# Design review: a minibinder for diphosphoinositol-polyphosphate diphosphatase

The target is diphosphoinositol-polyphosphate diphosphatase, a Nudix-family enzyme that removes phosphate from inositol pyrophosphates.

Target sequence: KMKIKIDQIRTYDDAGYRQRAACLCFRSECESEILLVSSSRFHDLWIVPGGGLEPGEDPATTAVREVHEEAGVVGQLGRLIDVFENKERNTKTYVYVLIVQQLDEEYDDAKGIGRIRRWFTIPEANKILSQHKPVQMEYIEKLCQ

Starting binder, 65 residues: SGMDKFLIFLKFEDEDDFMKEYGLKNNDDFLKFAYENFGKDKGISFEDFKKLTDDEIYERFIKAQ

Structure prediction before any mutation:
């Protein structure tokens, strides 16, 4: 039997799906440039910042906390784009728009794991995410509806 | 892929979700974590374990769990 311990307390919905939140972090209300962060395992890959809900946390709070931790983002949380269920992984992710107001130079993941952040146009982000993060590309596709 | 099957079992959206949960900083940390949890005491050294692909790790050490 597998002996991996999950040290963080995880949050699940009534159906047993693990709950996550993420943000499409835009440079402005035009929503034409999005901030992505580097992958931990493979430095040359880019990802949408996000993570799991902690106990007692609502998805909006998680979304704001995660983008601050992973990308140093402080901004105005906007609309919920959708809740993306991944039945294969038994996860669901609440994905919000966020308009960036400030990028902190010091933030947890830069200091802790050397994570970097970068602005991409929407076409660039679509290309990058489609190659390695097809689920996250769906977040952007929904935006462009 | 073997990594995908591993992530499904543990209900992680992707590798980065997994890496965040366990505070793993890079690929070397991932390999150390996988070795400690699946590979030690299985007749393989860490140096040889590190040479395996994700699919080989899954098929040889995780699938049998």
């Amino acid at each position: 039997k597998m002996k991996i311990k999950i040290d963080q307390i995880r949050t699940y919905d009534d159906a047993g799906y693990r709950q996550r939140a993420a943000c499409l972090c835009f440079r402005s209300e035009c929503e034409s440039e999005i901030l992505l962060v580097s992958s931990s395992r493979f430095h040359d890959l880019w990802i949408v910042p996000g993570g799991g809900l902690e106990p007692g946390e609502d998805p909006a709070t998680t979304a704001v906390r995660e983008v601050h931790e992973e990308a140093g983002v402080v901004g105005q949380l906007g609309r919920l784009i959708d809740v993306f269920e991944n039945k294969e992984r038994n996860t669901k992710t609440y994905v919000y728009v966020l308009i960036v107001q400030q990028l902190d130079e010091e933030y947890d993941d830069a200091k802790g794991i050397g994570r970097i952040r970068r602005w991409f146009t929407i076409p660039e982000a679509n290309k990058i995410l489609s190659q390695h993060k097809p689920v996250q590309m769906e977040y952007i596709e929904k935006l462009c509806q | 892929s073997g990594m995908d099957k591993f992530l499904i079992f543990l209900k992680f959206e992707d590798e980065d979700d997994f890496m965040k949960e366990y505070g793993l900083k890079n690929n070397d940390d991932f390999l150390k974590f996988a070795y400690e949890n699946f590979g030690k005491d299985k007749g393989i050294s860490f140096e040889d374990f590190k040479k395996l692909t994700d699919d080989e790790i899954y098929e040889r050490f995780i699938k049998a769990q």

The site spans strands bearing the target's Arg18 and Arg20, loops bearing Arg10, Arg41, Arg89, Arg115 and Lys133, a helix with Glu66 and Glu70, and the nonpolar Met2 and Ile4.

All structures and binding effects here are computed, not measured, and may be mistaken. Each variant is built on and compared with the best design so far, called the template.

## 1. M19S

M19S shortens a helix 2 methionine that rests against target Ser40 and Arg41. Basically, the substitution pushes predicted binding downward, so Met19 stays. Serine only grazes Ser40 and no longer reaches Arg41, which suggests that methionine's length usefully covers this loop.

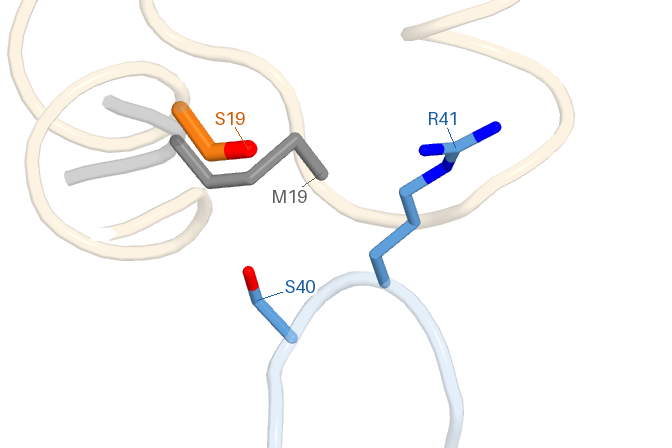
M19S beside target Ser40 and Arg41, with the old side chain in gray, the new one in orange and target residues in blue. In every panel, a dashed line is a polar contact in that particular model; only those that persist from model to model count as bonds in the text.

## 2. F9E

F9E replaces a helix 1 phenylalanine that has no consistent target contact. From what the model says, it likely has little effect on binding, and the template is unchanged. Glutamate just brushes target Met2, so its charge probably finds no partner.

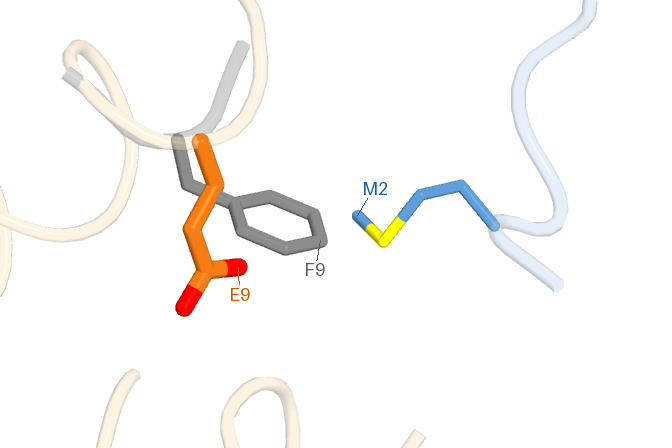
F9E with target Met2.

## 3. K25L

The binder's loop residue Lys25 lies against target Ile113. Under K25L, interaction with the target is predicted to be strongly disfavoured, and lysine is kept. The variant cannot be placed reliably on the target. Leucine might seem a natural neighbour for isoleucine, and the contacts offer no explanation.

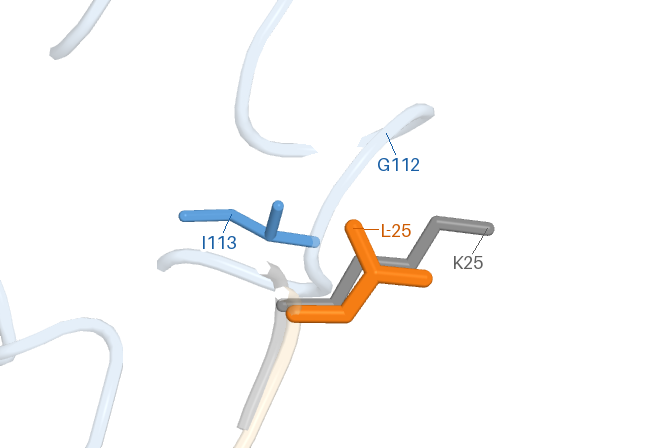
K25L with target Gly112 and Ile113.

## 4. K11H+K25Y

K11H+K25Y changes both the lysine against target Ile113 and the binder's Lys11, which hydrogen-bonds to target Arg10, Gly16 and Arg18 and touches Asn90. The pair pushes predicted binding sharply downward and is dropped.

Tyr25 still meets Ile113. His11 keeps the Arg10 and Asn90 contacts and bonds to target Tyr12, but gives up Gly16 and Arg18. Those lost bonds may matter, though either substitution could be responsible.

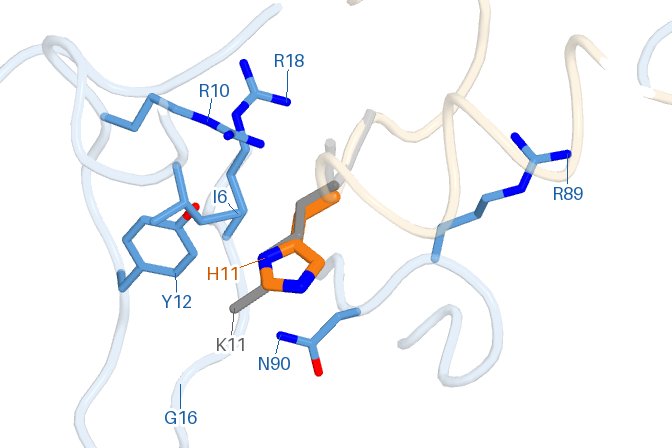
K11H with target Arg10, Tyr12, Gly16, Arg18 and Asn90 among its neighbours.

## 5. K11E

K11E reverses the charge of the same lysine, whose backbone bonds to target Arg10 and Arg18. From what the model says, it likely enhances binding, and this variant becomes the template.

Glu11 forms a salt bridge with Arg10, hydrogen-bonds to target Tyr12 and retains the Arg18 backbone bond. Binder Asp16 also gains a salt bridge with target Arg115. An acid plausibly suits this arginine-lined spot better than another positive charge.

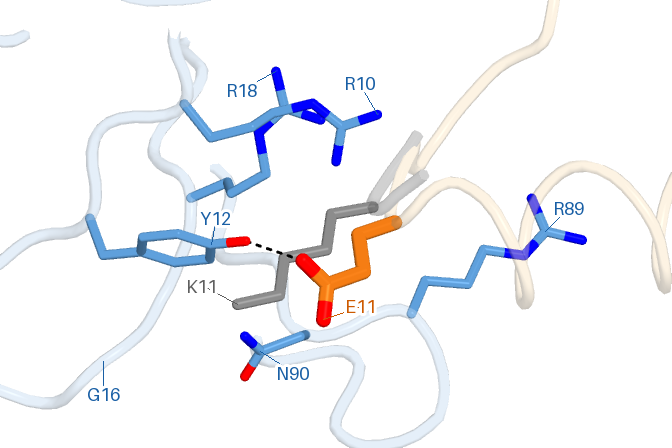
K11E with target Arg10, Tyr12, Arg18 and Asn90 among its neighbours.

## 6. D16S+F38M

In the template, Asp16 bonds to target Ser40, touches Ile47 and pairs with Arg115, while Phe38 leans on target Ile4. Under D16S+F38M, the modelled interaction is strongly disfavoured, so neither is adopted.

Ser16 manages only a hydrogen bond to Arg115, and Met38 makes no lasting contact. A charged anchor and a hydrophobic contact disappear together, and their costs cannot be separated.

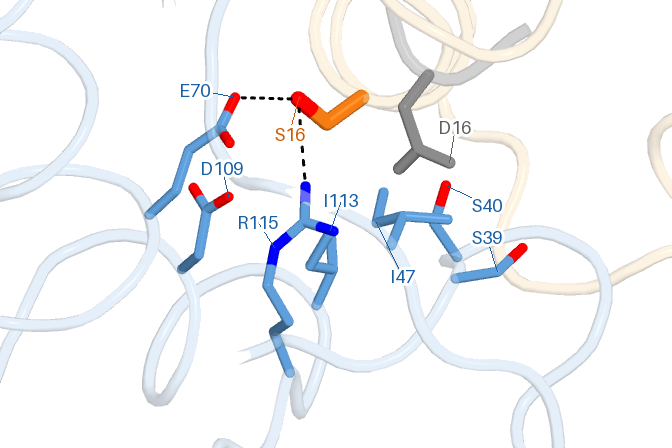
D16S with nearby target residues including Ser40, Ile47 and Arg115.

## 7. I8A

I8A trims a helix 1 isoleucine that sits against target Glu88 and Arg89. Basically, it pushes predicted binding upward, and Ala8 joins Glu11 in the template.

Alanine touches only Glu88, while binder Phe12 gains a backbone hydrogen bond to Arg89 and binder Asn37 meets target Ile4. Removing bulk may let the binder settle better against the Arg89 loop.

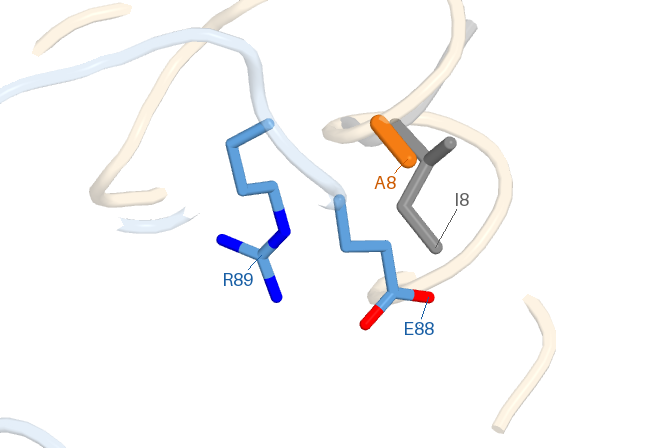
I8A with target Glu88 and Arg89.

## 8. D17Q+F30W

D17Q+F30W neutralizes an aspartate paired with target Arg20 and enlarges a phenylalanine lying on target Arg41. The model says this likely diminishes binding greatly, and the template stands.

Trp30 remains on Arg41, but Gln17 merely skims target Gln8, and binder Glu11 loses its bridge to Arg10. The missing salt bridges are a plausible cause, although tryptophan's bulk may contribute.

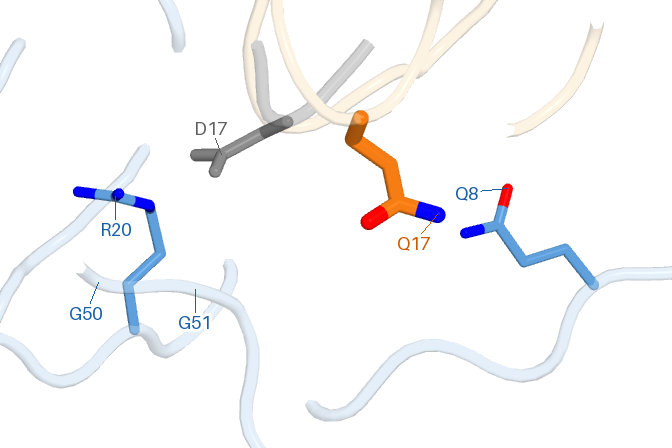
D17Q with target Gln8, Arg20, Gly50 and Gly51.

## 9. F6Y

F6Y adds a hydroxyl to a helix 1 ring that contacts target Met2. Under this variant, the predicted interaction is disfavoured, so Phe6 stays. Tyr6 only grazes target Ile4, and binder Phe9, which touches Met2 in this template, loses that contact. A polar tip may fit poorly against this greasy patch.

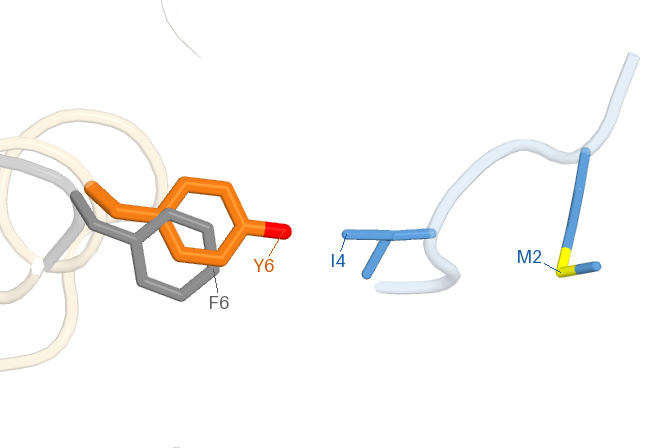
F6Y with target Met2 and Ile4.

## 10. E13S+F30Y

Binder Glu13 lies against target Arg20, hydrogen-bonds to Asn86 and Thr91, and makes a backbone bond to Arg89; Phe30 covers target Arg41. E13S+F30Y pushes predicted binding far downward and is discarded.

The binder shifts position. Tyr30 stays on Arg41, while Ser13 touches target Arg18 and Arg20 but loses Asn86 and Thr91. Serine is probably too short to bridge them, though the tyrosine's effect is not isolated.

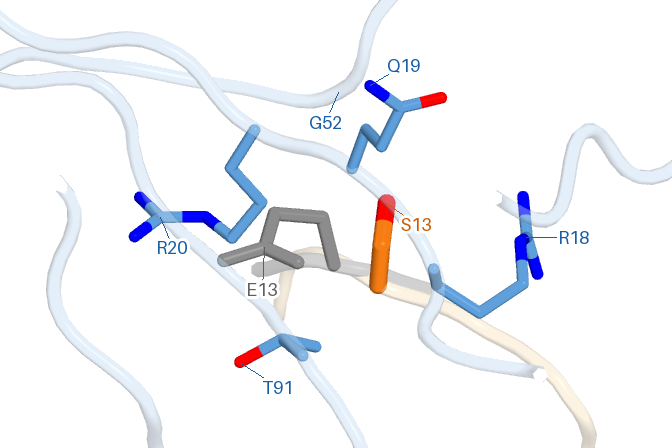
E13S with nearby target Arg18, Arg20 and Thr91, the old binder overlaid on the new pose.

## 11. E13K+F30Y

E13K+F30Y puts a positive charge where the glutamate bonds to target Asn86 and Thr91, again with tyrosine replacing the ring on Arg41. From what the model says, binding likely diminishes greatly, and the template is retained.

The binder moves again, leaving Lys13 touching only target Gly52. Repulsion from target Arg20 could contribute, but both position 13 variants carry F30Y, so neither proves that losing glutamate is the cause.

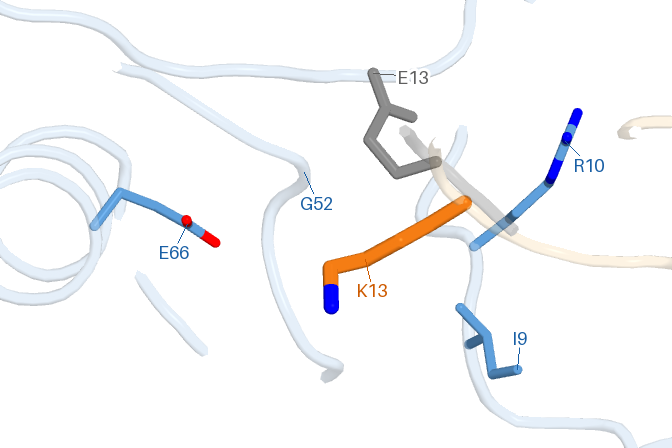
E13K with target Ile9, Arg10, Gly52 and Glu66, the old binder overlaid on the new pose.

## 12. F9L+L31K

F9L+L31K alters the phenylalanine now touching target Met2 and a helix 3 leucine with no regular target contact. Under this variant, the predicted interaction is favoured, and both substitutions enter the template.

Leu9 makes no persistent contact, and Lys31 sits near the like-charged target Arg41. Elsewhere, binder Asp16 gains packing on target Ser40, and binder Lys20 is no longer close to target Arg65. The new side chains' contacts do not explain the gain, and neither can be credited alone.

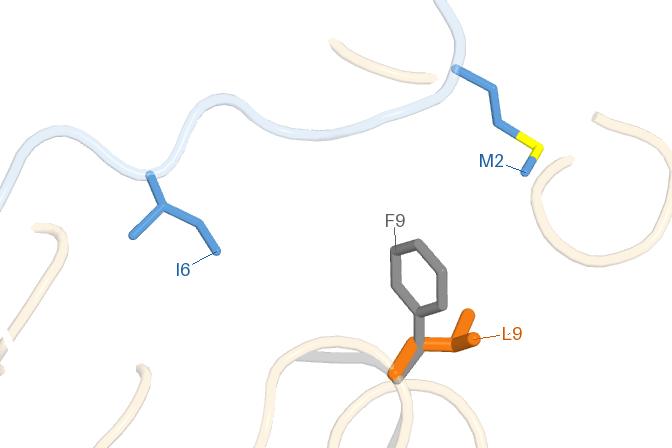
F9L with target Met2 and Ile6.

## 13. E15K

E15K reverses the charge of a helix 2 glutamate that lies along target Arg41 and forms a salt bridge with it. Basically, it pushes predicted binding steeply downward, so Glu15 stays. No reliable binding arrangement emerges. The likely reason is that attraction to Arg41 turns into repulsion.

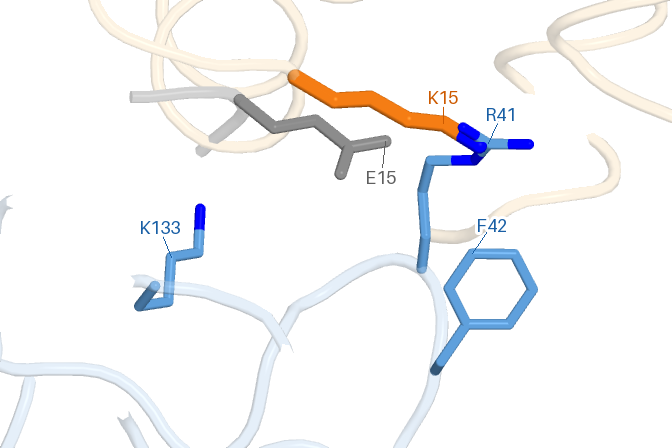
E15K with target Arg41, Phe42 and Lys133, the variant overlaid on the earlier design's pose.

## 14. E11T

E11T replaces the glutamate that pairs with target Arg10 and bonds to Tyr12, Arg18 and Asn90. The model says it likely diminishes binding considerably, and glutamate is kept.

Thr11 holds only a backbone bond to Arg10, and binder Leu10 and Glu21 lose bonds to target Arg10 and Arg18, respectively. A short, neutral side chain apparently cannot sustain this network.

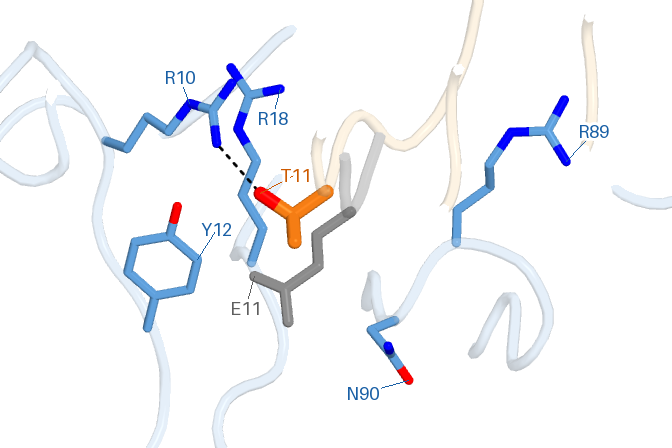
E11T with target Arg10, Tyr12, Arg18, Arg89 and Asn90.

## 15. D17V

D17V swaps the aspartate paired with target Arg20 for a nonpolar residue. Under this variant, the modelled interaction is strongly disfavoured, and the template stands.

Val17 hardly reaches target Gln8, and binder Glu11 loses its Arg10 bridge, as it does with D17Q+F30W. This single substitution suggests that Asp17's charge helps hold the neighbouring contacts in place.

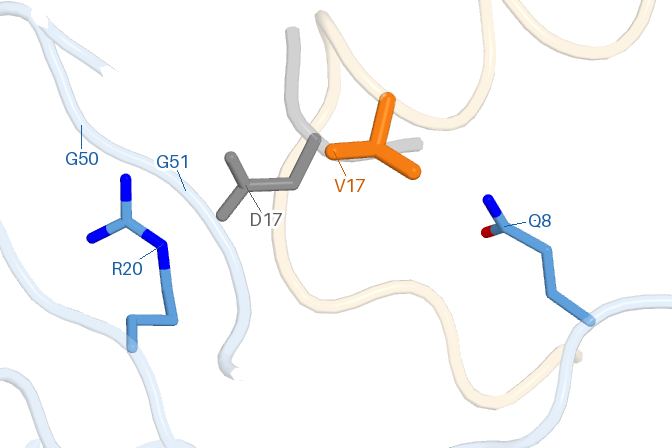
D17V with target Gln8, Arg20, Gly50 and Gly51.

## 16. E11R

E11R places a long, basic side chain where glutamate pairs with target Arg10. It pushes predicted binding downward and is not adopted.

Arg11 rests on target Tyr12 and Asn90 without glutamate's polar bonds. The penalty is smaller than threonine's, so charge is probably only part of the preference: a long side chain may preserve useful packing.

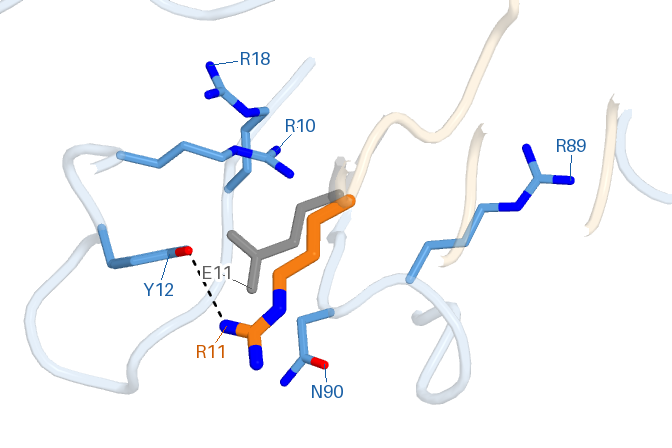
E11R with target Arg10, Tyr12, Arg18, Arg89 and Asn90.

## 17. D17E

D17E lengthens the acid paired with target Arg20 by one methylene. From what the model says, it likely diminishes binding, so Asp17 stays.

Glu17 bridges both Arg18 and Arg20, but binder Glu13 loses its packing on target Thr91, and Asp16 trades contacts with target Ser40 for a bond to Ser39. Keeping the charge seems to soften the loss relative to valine, while the extra length may disturb neighbours.

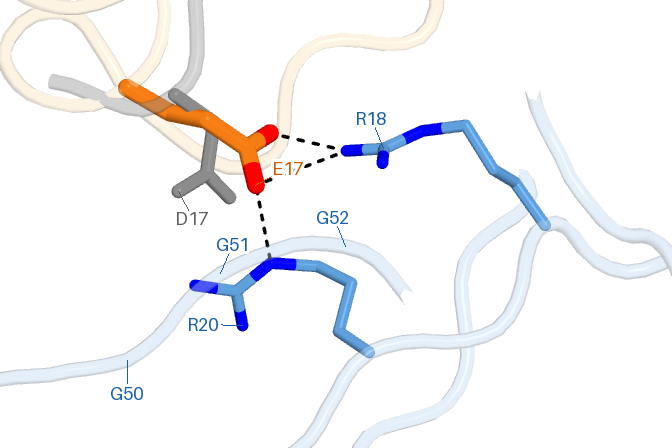
D17E with target Arg18, Arg20 and Gly50 to Gly52.

## 18. N27H

The binder's Asn27, in helix 3, hydrogen-bonds to target Arg41 and nestles against both Arg41 and Phe42. Under N27H, the predicted interaction is strongly disfavoured, and asparagine is kept.

His27 retains the hydrogen bond and Phe42 contact but loses packing on Arg41, while binder Asp16 loses packing on target Ser40. The ring may fit awkwardly, though these modest changes hardly account for so large a drop.

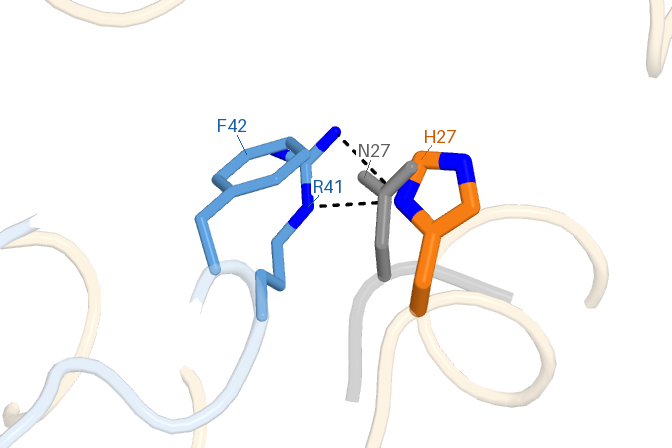
N27H with target Arg41 and Phe42.

## The resulting design

The best design carries I8A+F9L+K11E+L31K and is predicted to bind far better than the starting binder, with a confidently modelled interface.

Final sequence: SGMDKFLALLEFEDEDDFMKEYGLKNNDDFKKFAYENFGKDKGISFEDFKKLTDDEIYERFIKAQ

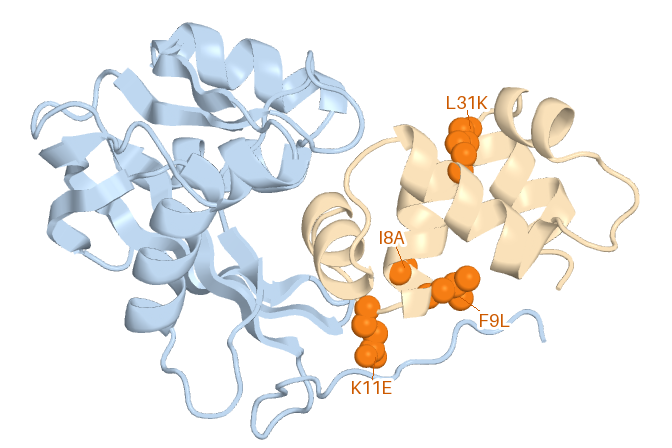
The final complex, with the target in pale blue, the binder in pale orange and side chains that differ from the start as orange spheres.

## What this target wants

The predictions favour an acidic loop and helix 2 facing the target's arginines. Single substitutions support binder Glu11 against target Arg10, Glu15 against Arg41, and Asp17 against Arg20, where the shorter acid is preferred. Binder Glu13, bonding to target Asn86 and Thr91, and Asp16, bonding to Ser40 and Arg115, also look important, but are changed only in pairs.

Around this core, the predictions favour a long Met19 and a compact, polar Asn27 at target Arg41, Lys25 beside target Ile113, and a nonpolar Phe6 at the target's Met2 and Ile4 patch. Binder position 8 does better with a small side chain, and position 9 appears tolerant.

The substitutions to avoid, by these predictions, are those that remove or reverse the core's negative charges, or swap Lys25 for leucine. Larger rings at binder position 30 appear only in poorly faring pairs, so their own effect remains unknown. An added salt bridge, as D17E shows, does not guarantee better predicted binding when neighbouring contacts are lost.